A leucine on one helix of the target, PTS sugar transporter subunit IIB, lay at the heart of this site, touched by both helices of a 64-residue minibinder. All structures and binding effects described here were predicted from computer-built interfaces, and none was measured.

Target sequence: MIKMTRIDYRLLHGQVAFAWTKNLSANAILIANDNVVNDSFRKQTLNLAKPNDTKLIFKSIDDSIAAIKSGVTDKYNVFIVVENVHDAYRLAKGTPEINKINLGLSAKRDDSKNIAKAVYVTDEEIKELTELENSGIEILVKQAPNDANIEFRSLV

Starting binder: NKEDGFSKEQKAIFIAAIDEVIKTFQQLYDAVKAQPADSKEKREILRKIRIKIRKLRKLKRLVQ

A model of the two together, with the target as the first chain:
């Protein structure tokens, strides 16, 4: 079961990984990213932040869609992490099981707007997130699980 | 450790990353410990954090 898909440009950070994994009762973390799958050093560095008793899995966005569609993930409580809005959009468009997205941390860029603490989005990213919300996906803007739920549409 | 295929520079970066993750989990441990309630859940969280820190320290020794 897919418990949450989090957008976080750092991918996996210790305190955030622990808090979300505990909150979601997750036993598997899927890092869905096209670059990390080919980077042995980055995989090992990301693994440092993995909570105990949790599987850490790396797949491309396309392979993540295929794995979820095949049902091999159904026996796990899966916490998905993606680097940016566009990767979340790609994943959600291919994966009907994704119905809840956390916009957690997105990096400041020249063409971005600050819509919440540590959350910067471009006009194109707003368009993608709005499309997902209109299709029925819940998008919550918060850093930690116990923070107040703020819906993305209320900030744009 | 020295046979993991990492360059000398990558090993230095990896060791620094281990230290930073240990620091983060130590800070988390201290924050949970300072909470006034004592419960089975609190004690289990603290135990899991200590195990993670111990594994990270072991990994650091193996890489050095």

That leucine was target L48. Below, target residues are always labelled as such, and all others belong to the binder.

## Variant 1: K48H

K48, on helix 2, made a backbone hydrogen bond to target N52. My read on K48H was a probable gain in predicted affinity, and it became the current lead. Histidine kept the same bond, so the contacts did not explain the gain.

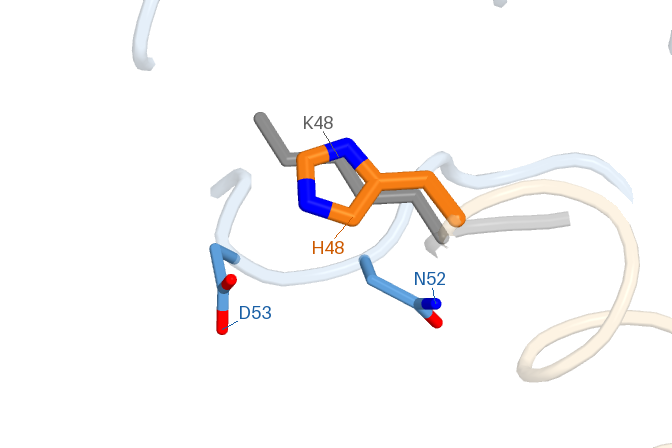
K48H beside target N52 and D53, with the old side chain gray, the new one orange and target residues blue. The close-ups each come from a single predicted structure, whose polar contacts are dashed; the description keeps to bonds found in a majority of the models.

## Variant 2: I45V and L56I

On helix 2, I45 rested against target F18 and K22, and L56 against target L48. The binder bearing I45V and L56I was predicted to fall far short of the current lead. It could not be placed reliably on the target. Both swaps kept a hydrophobic side chain, suggesting a problem of shape, but neither could be blamed alone.

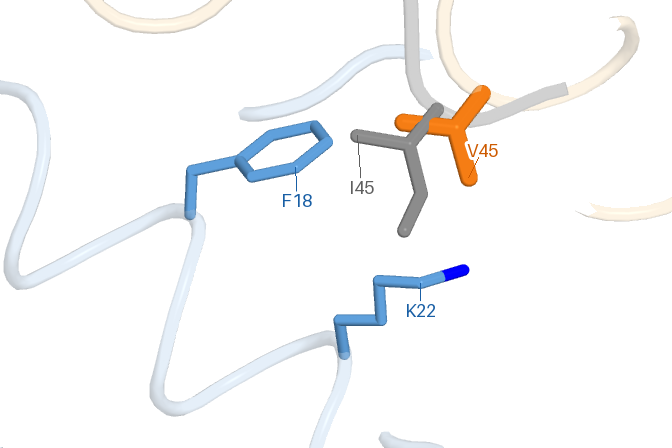
I45V with target F18 and K22.

## Variant 3: K52A

K52, on helix 2, hydrogen-bonded to the backbone of target L48 and K50. With K52A, predicted binding went down sharply. No dependable complex emerged, perhaps because alanine lacks both the reach and the polar tip of lysine.

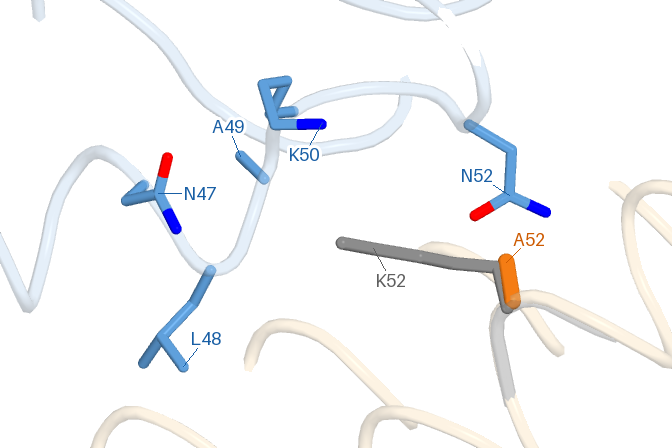
K52A laid onto the earlier pose, near target L48, K50 and N52.

## Variant 4: Q10W

Q10, on helix 1, lay against target F41. I read Q10W as a large loss in predicted affinity. The binder's placement became uncertain. An aromatic partner for phenylalanine sounds attractive, but the rigid indole may have fitted poorly where flexible glutamine had sat.

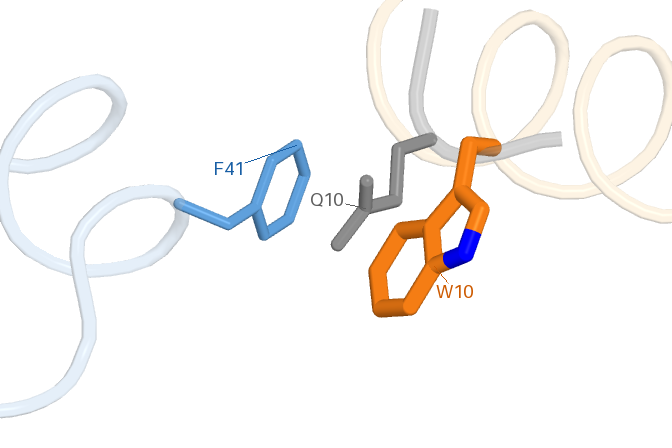
Q10W with target F41.

## Variant 5: L56V

L56 made hydrophobic contact with target L48. The binder bearing L56V underperformed the current lead in the predictions. Its position on the target was unresolved, and the shorter, beta-branched valine plausibly could not span the gap.

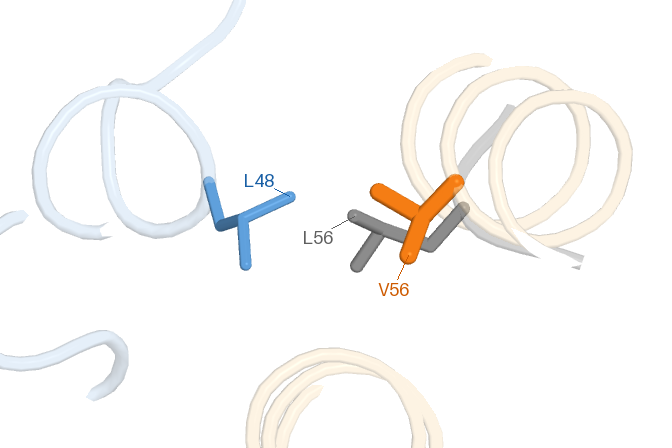
L56V with target L48.

## Variant 6: I51Q

I51, on helix 2, only grazed target N52. With I51Q, predicted binding stayed put, and the swap was not kept. Glutamine was just as peripheral, which probably explained the tolerance. I45 lost its contacts with target F18 and K22 at no evident cost.

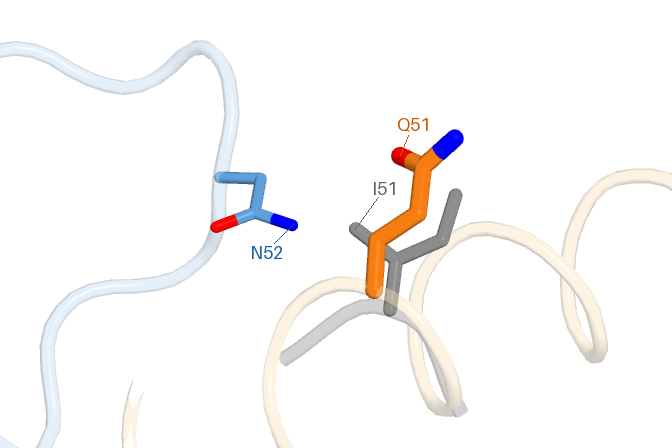
I51Q with target N52.

## Variant 7: F14M

F14, on helix 1, nestled among target F41, Q44, T45 and L48. My read on F14M was a probable loss in computed affinity. Methionine touched the same residues, so the difference may have lain in how fully a broad, rigid ring covered them.

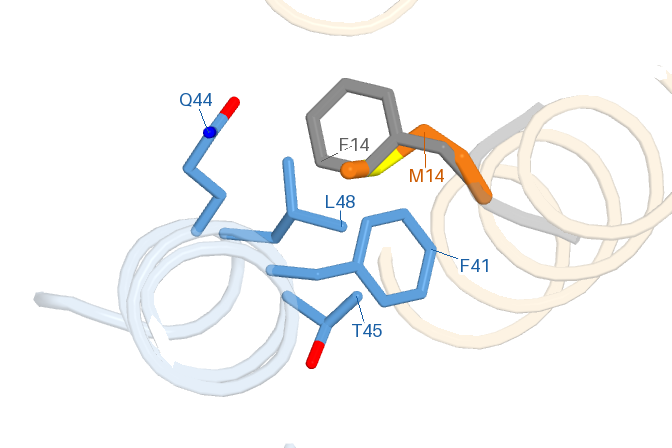
F14M with target F41, Q44, T45 and L48.

## Variant 8: I13W

I13, on helix 1, also leaned on target F41. The binder bearing I13W was predicted to perform far below the current lead. No trustworthy arrangement was found, and tryptophan was probably too bulky for this spot.

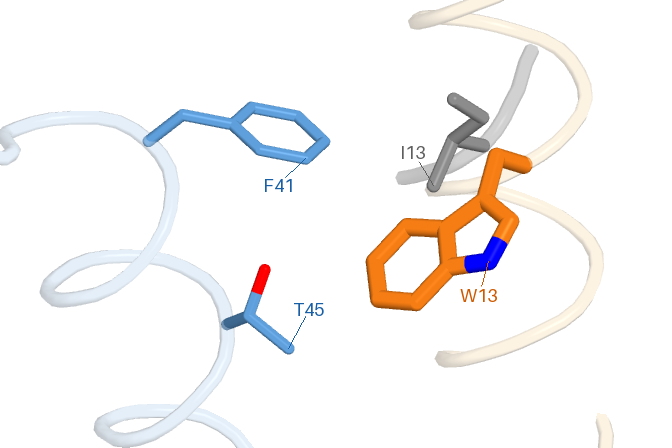
I13W with target F41 and T45.

## Variant 9: F14D

The ring of F14 covered the target helix from F41 to L48. With F14D, modelled binding dropped steeply. The binder had no convincing placement. Aspartate likely both removed hydrophobic surface and brought in a charge that was costly to bury, whereas methionine had at least stayed nonpolar.

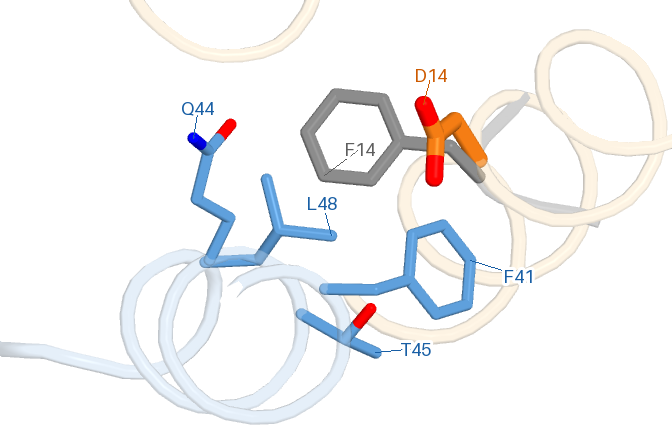
F14D laid onto the earlier pose, with target F41, Q44, T45 and L48.

## Variant 10: E3Y

E3, in the N-terminal loop, had no lasting contact with the target. I read E3Y as a probable gain in predicted affinity, and it joined H48 in the current lead. Tyrosine merely brushed target Q44, too little to explain the result with confidence.

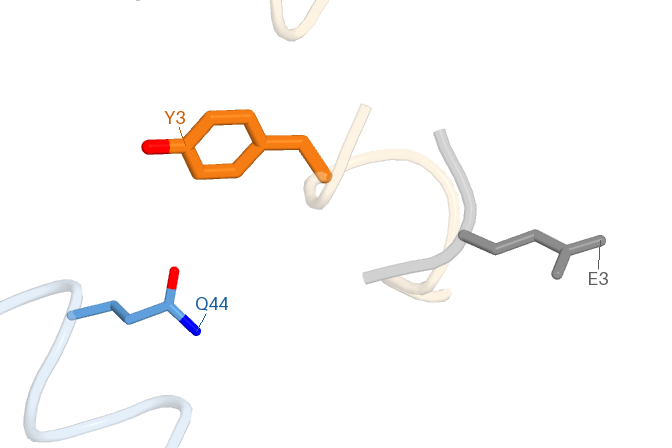
E3Y near target Q44, with the old binder laid onto the new pose.

## Variant 11: H48K

In the current lead, H48 now rested on target F18 and N52. The binder bearing the reversal H48K was predicted to perform like that lead, so histidine stayed. Lysine made a backbone hydrogen bond to target N52 and a salt bridge with target D53, while V21 reached target A49. Histidine's earlier advantage thus did not reappear in this background.

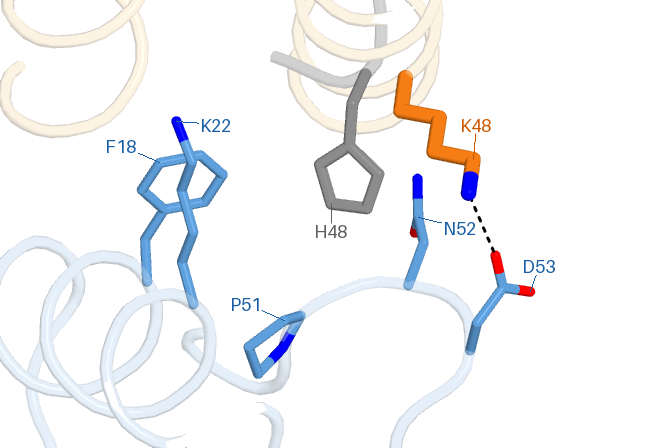
H48K with target F18, N52 and D53.

## Variant 12: F25T

F25, on helix 1, lay over target G14 and F18. With F25T, computed binding held steady, and the swap was set aside. Threonine made no stable contact, suggesting that the ring was dispensable. K52 also lost its bonds to the target backbone, so those bonds alone may not explain the cost of K52A.

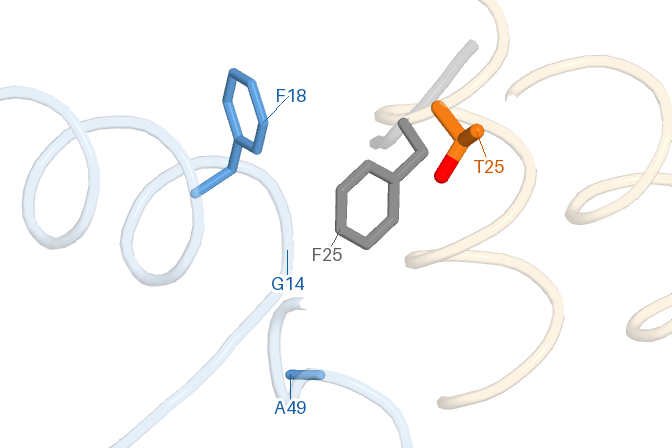
F25T with target G14, F18 and A49.

## Variant 13: I18V

I18, on helix 1, pressed against target L48. My read on I18V was a probable loss in modelled affinity. Valine still touched that leucine but, being one carbon smaller, presumably fitted less snugly.

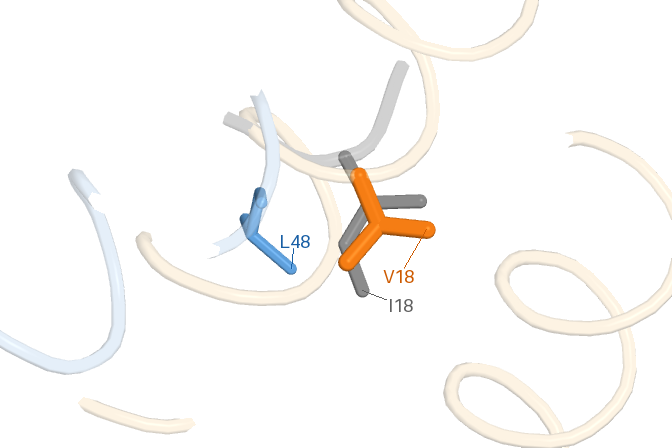
I18V with target L48.

## Variant 14: H48Q

H48 sat against target F18 and N52. The binder bearing H48Q outperformed the current lead in the predictions and replaced it, retaining Y3. Glutamine made a backbone hydrogen bond to target N52, L28 gained contact with target Q15, and E20 lost a salt bridge with target R10. Lysine had made the same hydrogen bond, so the cause remained unclear.

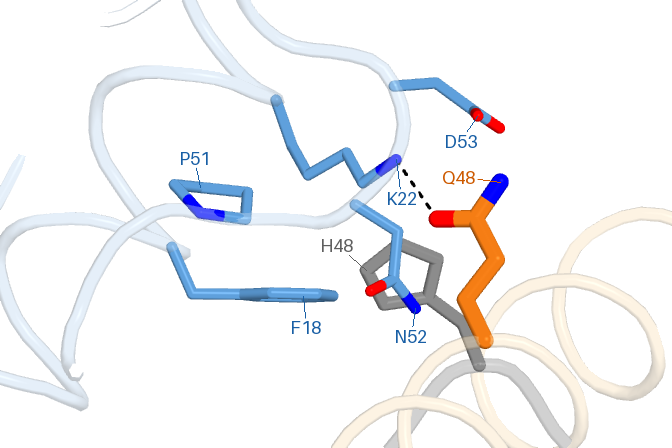
H48Q with target F18, N52 and D53.

## Variant 15: I18V alongside Q48

I18 still met target L48 in the new lead. With I18V in this background, predicted binding went down again. Valine once more kept the contact, strengthening the inference that side-chain volume mattered here.

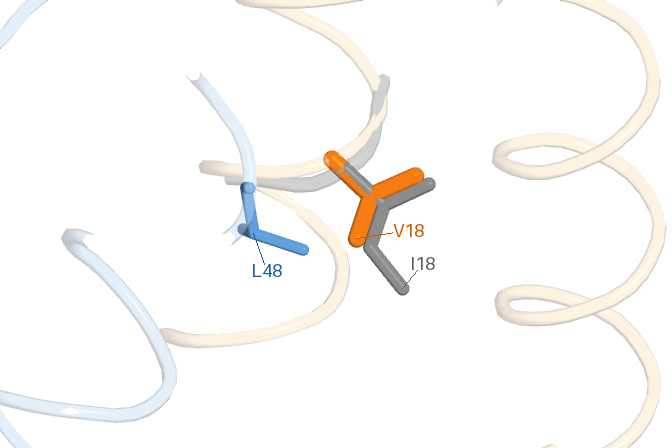
I18V beside target L48.

## Variant 16: K52T

K52 bonded to the backbone of target L48 and K50 and lay along target N52. I read K52T as a probable loss in predicted affinity. Threonine had no consistent partner, and L28, I45 and Q48 lost contacts with target Q15, F18 and N52 respectively, although E20 regained its salt bridge. Like alanine, threonine was probably too short.

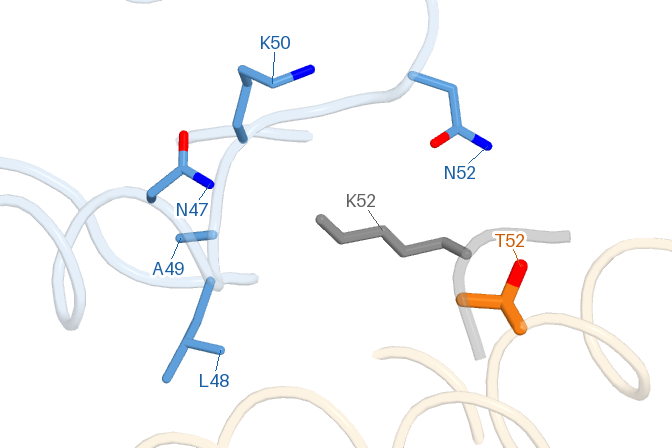
K52T with target L48, K50 and N52.

## Variant 17: F14K and T24M

F14 occupied the patch between target F41 and L48, while T24, further along helix 1, touched target G14 and Q15. The binder bearing F14K and T24M was predicted to trail the current lead by a wide margin. It yielded no reliable complex. A charge at position 14 was a plausible cause, given F14D, but the two swaps were not separated.

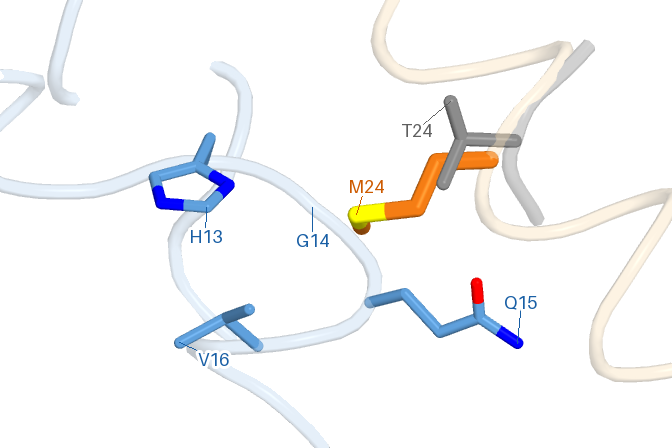
T24M laid onto the earlier pose, with target H13, G14, Q15 and V16.

## Variant 18: F25R and Q48K

F25 contacted target F18, and Q48 had its backbone hydrogen bond to target N52. With F25R and Q48K together, predicted binding went up, and both entered the current lead.

R25 hydrogen-bonded to the backbone of target A49, and K48 formed a salt bridge with target D53. E20 paired with target R10 and V21 reached target A49, while F6, L28 and I45 lost contacts with target Q44, Q15 and F18 respectively. The new polar links may have outweighed the lost packing, though neither swap could take sole credit.

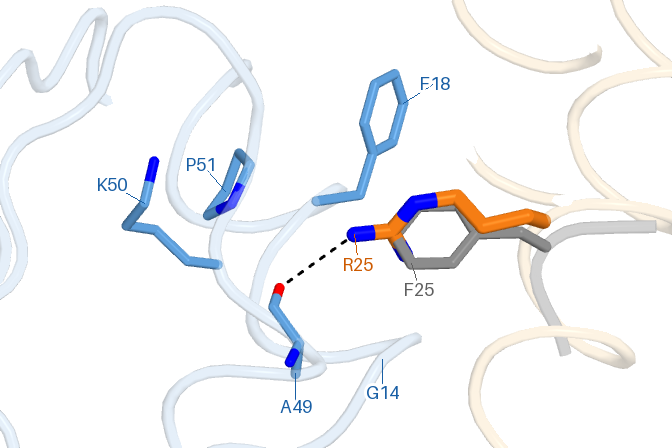
F25R with target F18, A49 and K50.

## Variant 19: Q10I

Q10 still sat against target F41. My read on Q10I was a large loss in predicted affinity. Isoleucine kept that contact, leaving the drop without an obvious cause. Taken with Q10W, it hinted that glutamine's polarity or slender shape mattered.

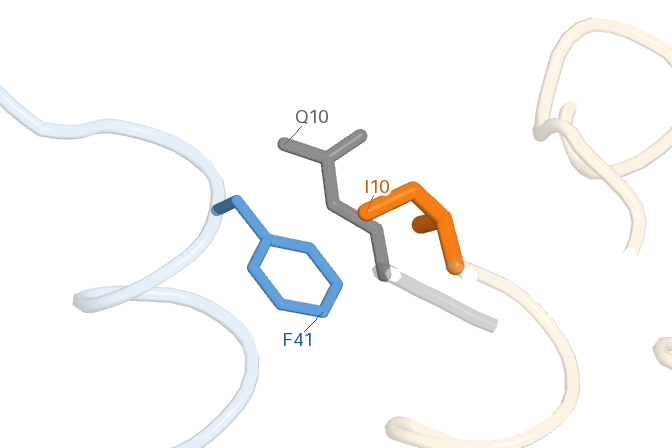
Q10I with target F41.

## The overall best

Variant 18 ranked highest, with predicted binding far better than the start and a confidently modelled interface. It differed from the start only by E3Y and F25R, since position 48 had returned to lysine.

Final binder: NKYDGFSKEQKAIFIAAIDEVIKTRQQLYDAVKAQPADSKEKREILRKIRIKIRKLRKLKRLVQ

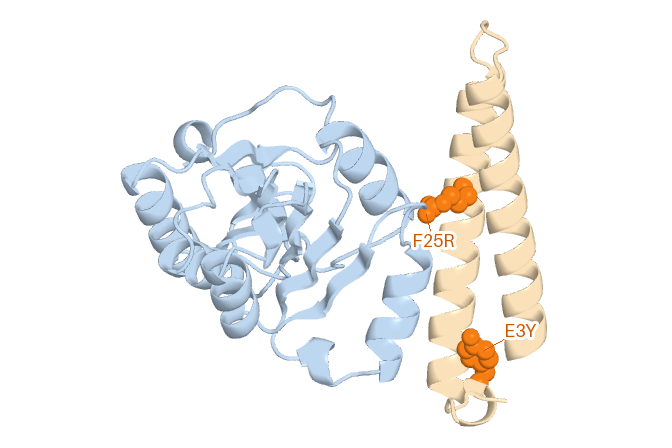
The final complex, with the target pale blue, the binder pale orange and side chains that differ from the start as orange spheres.

## What this target wanted

The predictions favored closely fitted hydrophobic side chains along the target helix carrying F41 and L48: phenylalanine at binder position 14, isoleucine at 13 and 18, and leucine at 56, with glutamine alongside at 10.

Toward the following target loop, they favored long polar side chains, with K52 and R25 reaching the target backbone and K48 pairing with target D53. Position 48 also accepted histidine or glutamine, positions 25 and 51 tolerated polar swaps, and tyrosine was preferred to glutamate at 3.

The changes to avoid, by these predictions, were shortening positions 18, 52 or 56, putting tryptophan at 10 or 13 or isoleucine at 10, and replacing the ring at 14, especially with a charged side chain.